# A minibinder against ribosomal protein uL22

The starting design is a 70-residue minibinder that rests its first and third helices against bacterial large ribosomal subunit protein uL22.

Target sequence: MQATAILPSTRLSEQKGRLVANQIRGLKVAKAIELLTFSPKKGSAIILKLLETAIANAEHNEGADIDELHISEIMVDRGTYLKRLSTRAKGRGNRIMKPTCRILLTISD

Starting design: SESLEEALAELYDRAARMLEEQVRVSNPETARRLRESFRRRMDAAAREGTIRALIMAIIRNLIEIMEAAQ

This is the structural model for those sequences.
Amino acid sequence: MQATAILPSTRLSEQKGRLVANQIRGLKVAKAIELLTFSPKKGSAIILKLLETAIANAEHNEGADIDELHISEIMVDRGTYLKRLSTRAKGRGNRIMKPTCRILLTISD
Amino acid sequence: SESLEEALAELYDRAARMLEEQVRVSNPETARRLRESFRRRMDAAAREGTIRALIMAIIRNLIEIMEAAQ
């Protein structure tokens, strides 16, 4: 039994997303929720929303016992560069860029 | 299961504590919105009457509180 939820693009750098993802990979769902709320960073709220979606998807599969589910996979990749095709003239650093990432989360028993 | 019921109680306690902390540092309008939303979700889940509905309501409350803190 497994359920997957995908966030195709979110305003969060892949580095910050991976920091949170590494903390919860492999944990039971209840423990992951605990950690995500313990240090309430932007990435924590975003990934908790994704976890909510994954749990709701598991509901459709019937018989999912939240107590038996764990984070079997969480992958964070750099977001699409199309969100960075600004028509503005570029300056120094990242002033026109908003870092984004794609996050895939799978829960299974 | 009793372990699921224990997890529910712990999650609720955490959400209630986070609500009070966020309310304390929020302007009156935001504080009112958070309290009303928290109560509304928990009431709706209680009417549904399943442990799963209660856990999902708690998760949604946690998300809203965490977003307000940012």
């Amino acid at each position: 039994m497994q359920a997957t939820a995908i966030l195709p693009s979110t305003r969060l750098s892949e580095q910050k997303g991976r920091l949170v993802a590494n903390q919860i990979r492999g944990l039971k769902v209840a423990k992951a929720i605990e950690l995500l709320t313990f240090s309430p960073k932007k990435g924590s709220a975003i990934i908790l929303k994704l976890l909510e979606t994954a749990i709701a998807n598991a509901e459709h599969n019937e018989g999912a016992d939240i107590d038996e589910l764990h984070i079997s996979e969480i992958m964070v990749d750099r977001g699409t560069y199309l969100k960075r095709l600004s028509t503005r003239a570029k300056g120094r650093g990242n002033r026109i860029m908003k870092p984004t990432c794609r996050i895939l989360l799978t829960i299974s028993d | 299961s009793e372990s699921l019921e224990e997890a529910l109680a712990e999650l609720y306690d955490r959400a209630a504590r986070m609500l009070e902390e966020q309310v304390r540092v929020s302007n009156p309008e935001t504080a009112r919105r958070l309290r009303e939303s928290f109560r509304r979700r928990m009431d709706a889940a209680a009417r549904e009457g399943t442990i799963r509905a209660l856990i999902m309501a708690i998760i949604r409350n946690l998300i809203e509180i965490m977003e307000a803190a940012q």

Along binder helix 3, I55, M56, I59, L62, I63 and M66 form a nonpolar stripe over a surface that includes target I33, T37, A45, L48, I55 and I66. Beside it, binder R52 and R60 form salt bridges with target E59 and E52, respectively. Helix 1 sets L4 against target D67, L11 against target I33, and R14 and M18 against target T37.

Every statement about binding rests on a computed assessment of a modelled structure, not on measurement. Each trial mutates the template, meaning the best design so far. Residues belong to the binder unless marked as the target's.

## Trial 1

What do R60→H, E67→D and Q70→K do together?

Predicted affinity decreases. R60 has a salt bridge with target E52, while E67 and Q70 only graze target K49 and A45. The variant cannot be placed reliably, but a shorter, mostly neutral histidine probably gives up that bridge. The other mutations may share the cost.

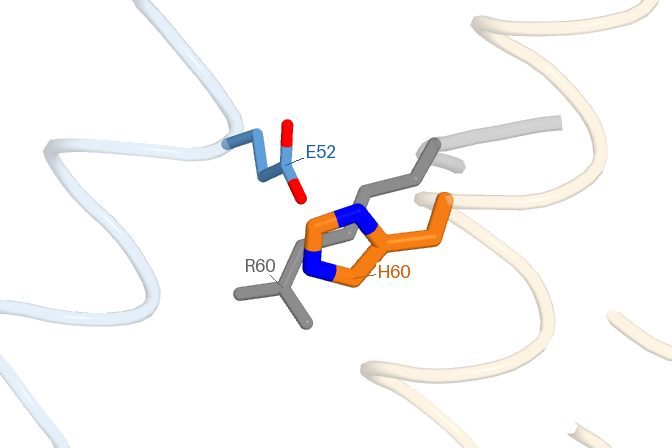
R60→H beside target E52, with the old side chain gray, the new one orange and the target blue. Here and below, any dashes link polar atoms that lie close in one sampled model; the text goes by what most predictions agree on, which may be fewer bonds.

## Trial 2

How does M56→L, one nonpolar side chain for another, fare?

It is predicted to impair binding. M56 lies against target I55, and the leucine variant has no dependable pose for comparison. Branched leucine may lack the reach and flexibility that methionine offers here.

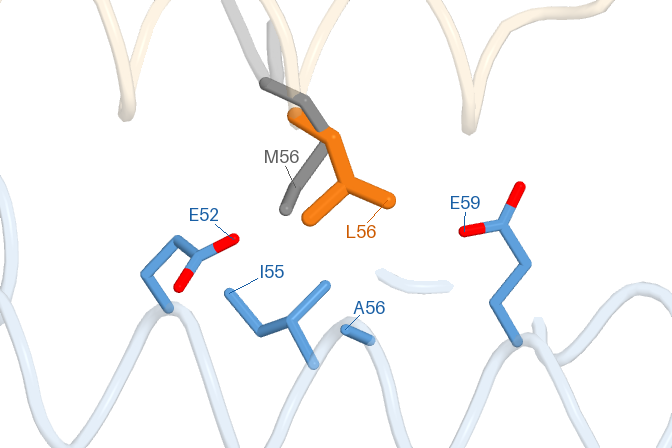
M56→L with target E52, I55, A56 and E59.

## Trial 3

What follows from L4→E, R52→A and M66→A?

The calculation disfavors the set. In the template, L4 touches target D67, R52 pairs with target E59 and hydrogen-bonds to the backbone of target A64, and M66 covers target P40, S44 and A45. The new arrangement is uncertain. Alanines would be too short for most of those contacts, and glutamate brings acid near acid, so any of the three could contribute.

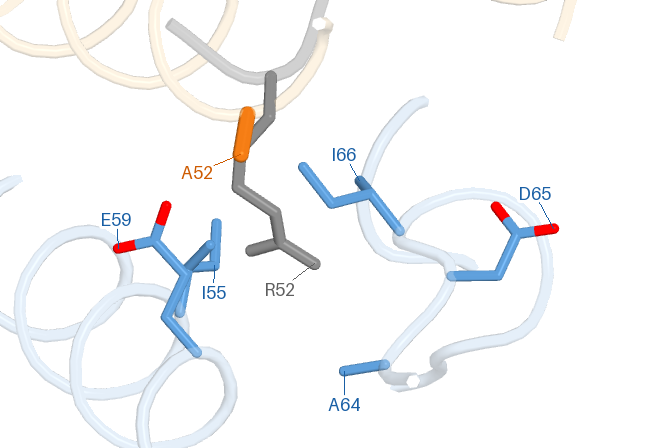
R52→A laid onto the template's pose, near target E59, A64 and I66.

## Trial 4

Does L4→D alone help or hurt?

The variant is predicted to bind worse. L4 leans on target D67 and also makes a backbone hydrogen bond to it. No trustworthy pose emerges with aspartate, but a short, charged side chain is plausibly a poor substitute for leucine's nonpolar bulk.

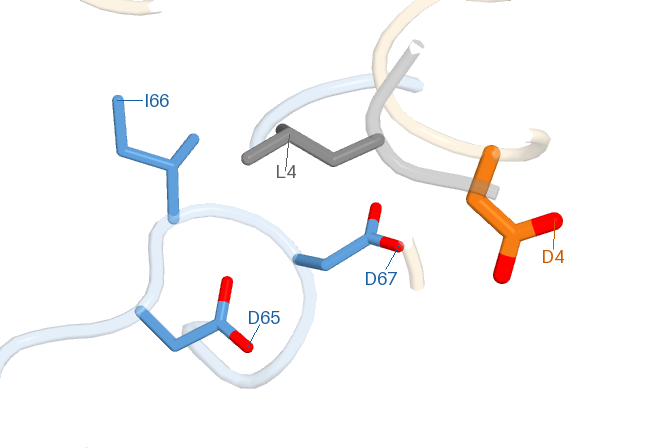
L4→D overlaid on the template's pose, with target D65, I66 and D67.

## Trial 5

What is the effect of I55→L, I63→K and Q70→Y?

Together they are predicted to impair binding. Binder I55 meets target I66, I63 nestles among target L48, K49 and E52, and Q70 has little contact. Lysine at 63 is a reasonable suspect, since it puts a charge into the nonpolar stripe near target K49. With three mutations and no settled pose, that remains an inference.

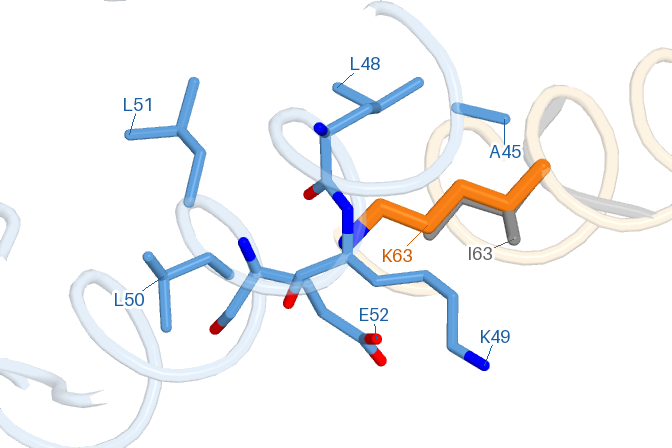
I63→K laid onto the template's pose, near target A45, L48, K49 and E52.

## Trial 6

How does the design respond to M18→E, E67→K and Q70→E?

Its predicted affinity decreases. M18 rests on target T37, whereas E67 and Q70 merely brush target K49 and A45. The variant's placement is unresolved. Losing methionine's packing could matter, as could bringing a lysine toward target K49.

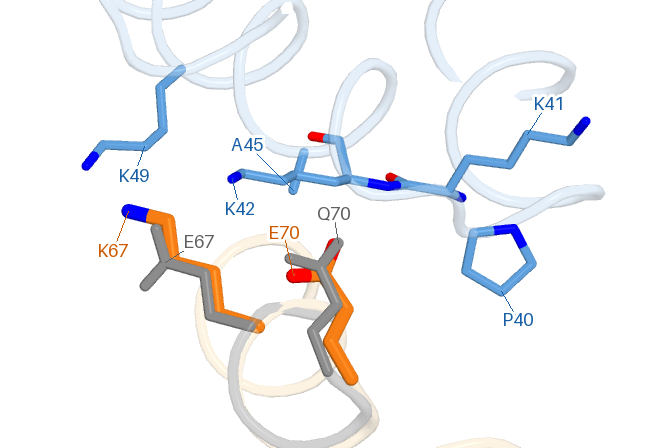
E67→K and Q70→E overlaid on the template's pose, with target P40, K41, K42, A45 and K49.

## Trial 7

The starting design is still the template. What does I51→K do to it?

Predicted affinity increases greatly. I51, on helix 3, has no lasting contact with the target, but lysine reaches target D67 and forms a salt bridge. L4 also gains contacts with target V29, A30 and I66. Meanwhile, R14 loses its hydrogen bond to target T37, and R52 and M56 lose their packing against target I66 and I55, respectively.

The new charge pair and the closer seating of L4 appear to outweigh those losses. This variant becomes the template.

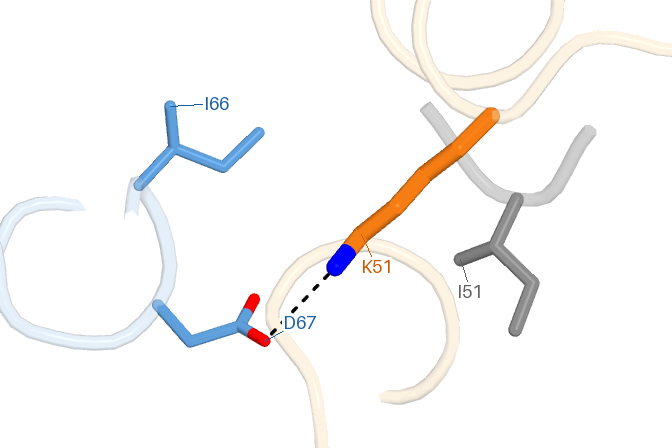
I51→K with target I66 and D67.

## Trial 8

What happens with A7→M, A15→T and E67→L?

The variant is predicted to bind far worse. In the template, A7 skims target A30, A15 sits against target F38, and E67 now has a salt bridge with target K49. Leucine cannot keep that bridge, and larger residues may not fit where the alanines sit. No reliable pose is available to distinguish these explanations.

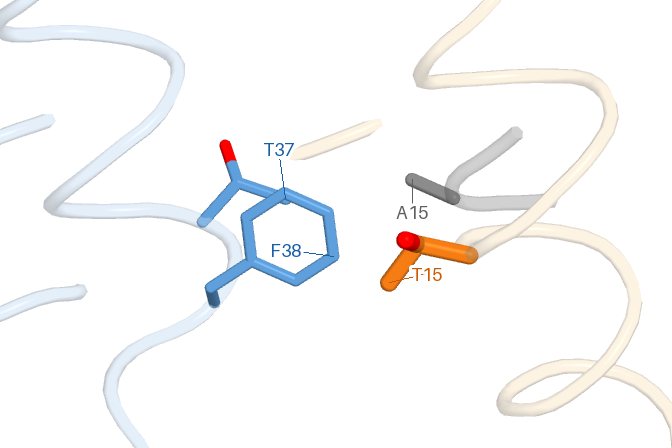
A15→T with target T37 and F38.

## Trial 9

How does the charge reversal E10→R on helix 1 fare?

It is disfavored by the calculation. Neither glutamate nor arginine holds a steady contact with the target here. Elsewhere, M56 gains packing against target I55 and R60 against target E52, so the contacts do not explain the result.

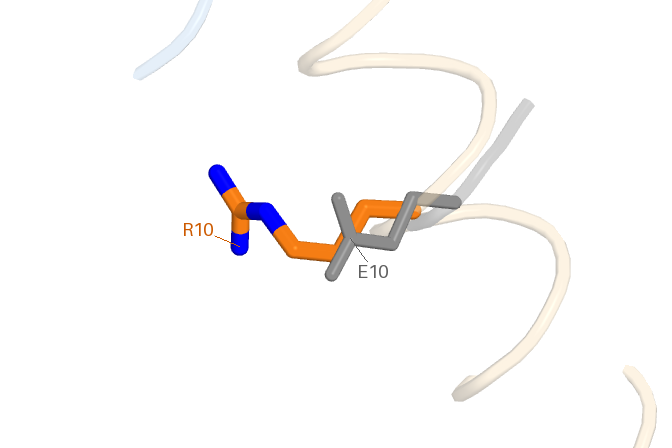
E10→R, with no target residue close enough to be drawn.

## Trial 10

What if E10→R comes with N27→S and I55→L?

This combination is predicted to improve binding greatly. R10 now forms a salt bridge with target E34, where E10 has no partner. Loop position 27 makes no steady target contact in either form, and L55 touches target I66 as isoleucine does. Along helix 1, L11 gains target A30 and R14 gains hydrogen bonds to target T37, while L4 loses target V29 and A30 and L8 loses target I33.

Helix 1 seems to settle differently. Because E10→R alone is disfavored, any benefit from it apparently depends on one or both companions. All three mutations join K51 in the new template.

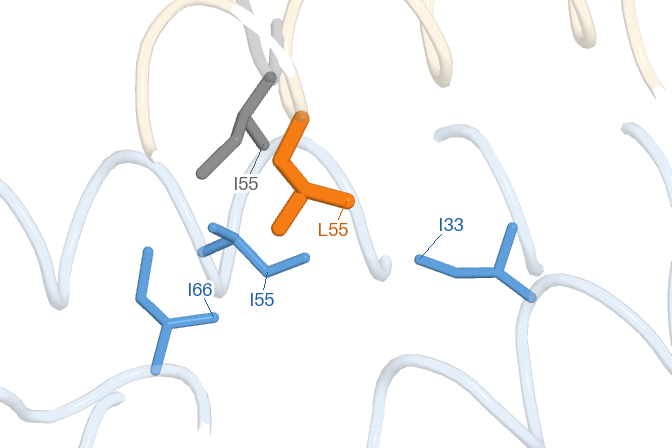
Binder I55→L with target I33, I55 and I66.

## Trial 11

Does I59→L, a swap between isomers, matter?

Yes, predicted affinity decreases sharply. Both side chains contact target I33, L48 and E52 at the center of the interface, and the only loss is between M66 and target S44. That hardly explains so large an effect. Isoleucine's branching close to the backbone may fit this surface in a way that leucine's does not.

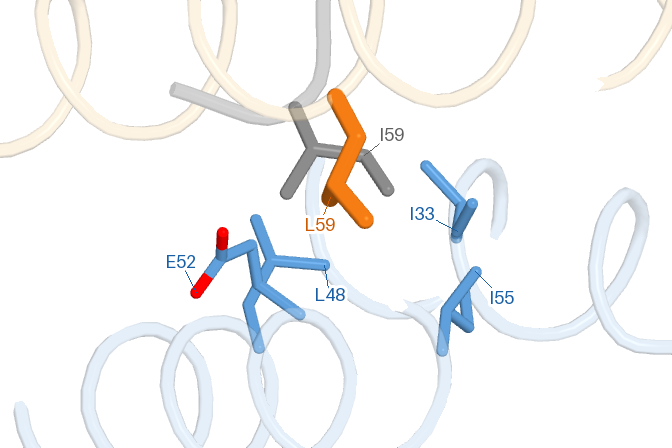
I59→L among target I33, L48, E52 and I55.

## Trial 12

What does L4→E do on its own?

It is predicted to impair binding. Leucine lies against target I66 and D67, with a backbone hydrogen bond to the latter. Glutamate loses these contacts and sits near the like charge of target D65. Lost nonpolar packing is a likely cause, as with aspartate, and repulsion may add to it.

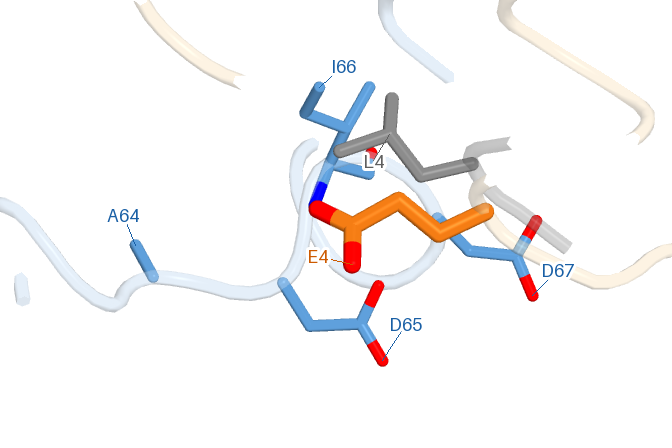
L4→E with target A64, D65, I66 and D67.

## Trial 13

Is M56→R favored or disfavored?

The calculation disfavors it. In this template, methionine spreads across target E52, I55 and A56, and arginine trades that contact for a salt bridge with target E52. Taken with the leucine result, this suggests that the site suits a side chain that is both flexible and nonpolar.

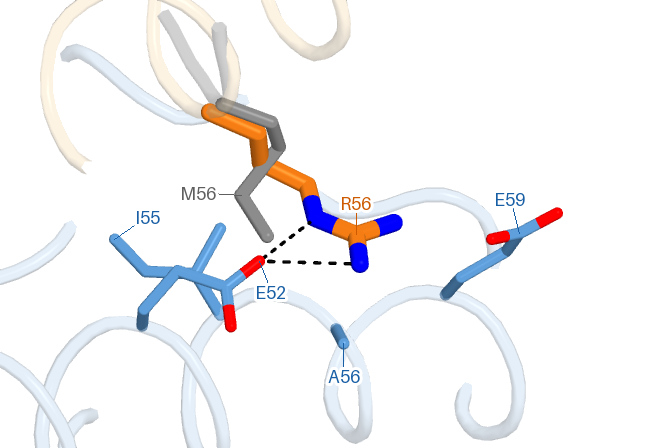
M56→R with target E52, I55, A56 and E59.

## Trial 14

What comes of combining L4→E, R14→W and R52→E?

The design is predicted to bind much worse. Besides the L4 contacts, the template has R14 hydrogen-bonded to target T37 and lying against target F38, and R52 touching target E59, I66 and the backbone of A64. The variant finds no convincing pose. Tryptophan is unlikely to reproduce arginine's hydrogen bonds, and both glutamates would face an acidic region, but their shares cannot be separated.

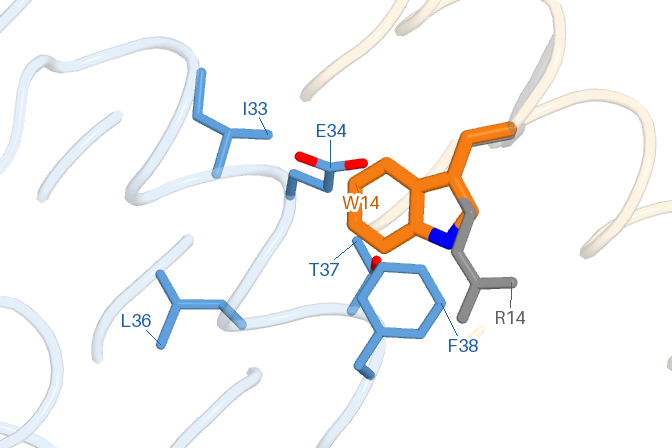
R14→W laid onto the template's pose, near target E34, T37 and F38.

## Trial 15

How do M18→K, R52→G and the reversion L55→I fare together?

They are strongly disfavored by the calculation. K18 keeps methionine's contact with target T37 and hydrogen-bonds to its backbone, while R14 loses its own bond to that backbone. Binder I55 retains target I66 and adds target I33. G52 scarcely reaches target E59 and I66, and the hydrogen bond to target A64 is gone.

Glycine removes the most contact and can destabilize a helix, so it is the likeliest cause, although no variant isolates it.

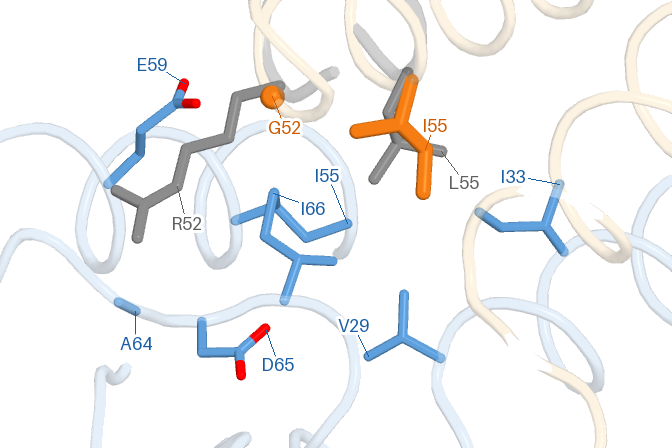
R52→G and L55→I with target I33, E59, A64 and I66.

## Trial 16

What does the larger aromatic side chain of I59→F bring?

It brings a large decrease in predicted affinity. Isoleucine fits among target I33, L48 and E52, whereas the phenylalanine variant cannot be positioned with confidence. The ring may be too bulky. Since leucine also fares badly, shape seems to matter here beyond nonpolar character alone.

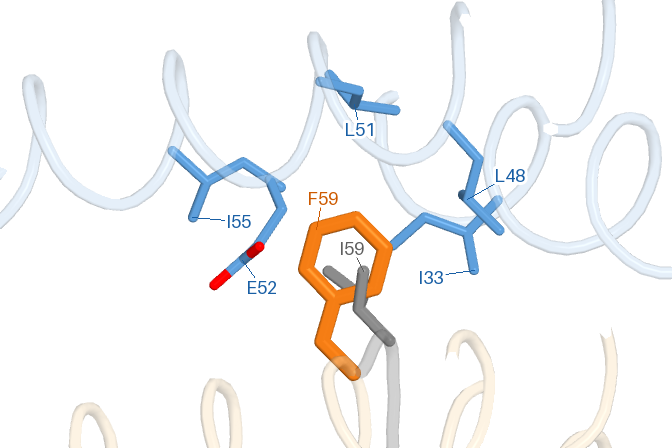
I59→F among target I33, L48, L51, E52 and I55.

## Trial 17

How does L4→K fare beside the target's acidic loop?

It is predicted to impair binding severely. Lysine forms a salt bridge with target D65 and still touches target D67, but it gives up leucine's contact with target I66 and the backbone hydrogen bond to target D67. R14 also loses its bond to the backbone of target T37. Charges of both signs are disfavored at position 4, which points to leucine's packing as the feature that counts.

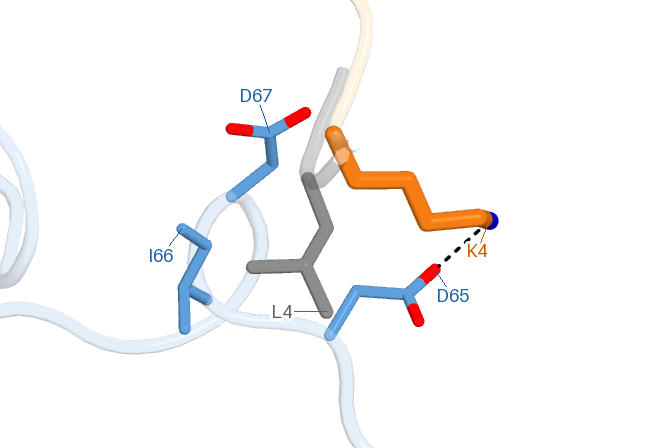
L4→K with target D65, I66 and D67.

## Trial 18

What is the result of R14→E?

The variant is predicted to bind worse. Arginine lies across target T37 and F38 and hydrogen-bonds to both the side chain and backbone of that threonine. Glutamate keeps a hydrogen bond to target T37 but loses the rest and approaches the like charge of target E34. L55 also loses contact with target I66. Reduced packing and repulsion probably both contribute, and the template stays unchanged.

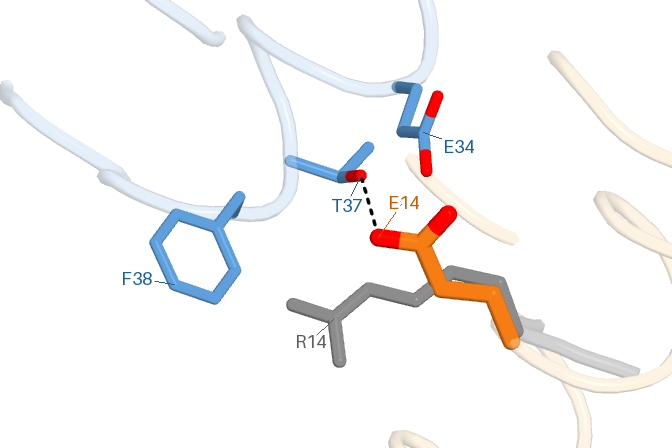
R14→E with target E34, T37 and F38.

## The final design and what the target wants

The best design overall comes from trial 10 and carries E10→R, N27→S, I51→K and I55→L. It is predicted to bind far better than the start, and its interface is modelled with confidence.

Final design: SESLEEALARLYDRAARMLEEQVRVSSPETARRLRESFRRRMDAAAREGTKRALLMAIIRNLIEIMEAAQ

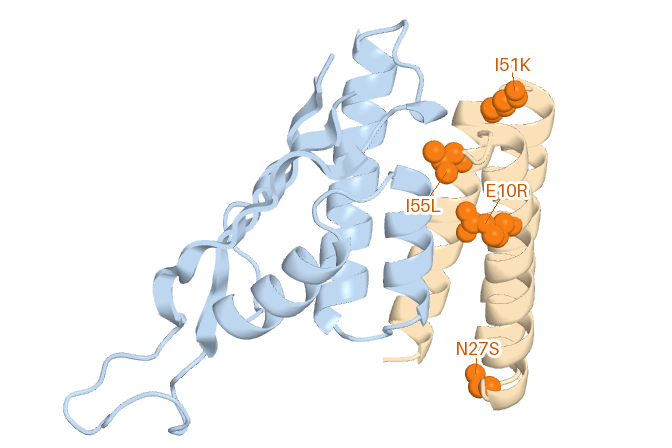
The whole final complex, with the target pale blue, the binder pale orange and the side chains that differ from the start as orange spheres.

The predictions favor a closely fitted nonpolar stripe on helix 3, made of L55, M56, I59, L62, I63 and M66. Single mutations support isoleucine at 59, over target I33 and L48, and methionine at 56. On helix 1, they support leucine at 4, against target I66, and arginine at 14, against target T37 and F38. L11 and M18 extend that face.

Around this core, the favored design offers complementary charges: R10 for target E34, R52 near target E59, R60 for target E52, and E67 for target K49. The support for these comes from combined mutations, and R10 is favored only alongside S27 and L55. Lysine at 51 gives a large predicted gain by itself, although its bridge to target D67 is not among the final model's main contacts.

The predictions argue against charges at 4, leucine or arginine at 56, leucine or phenylalanine at 59, and an acid at 14. Less directly, they argue against shortening R52 or reversing its charge. In this series, a new salt bridge can be favored when it comes from a previously unengaged position, but it is disfavored when it replaces a well-seated nonpolar side chain.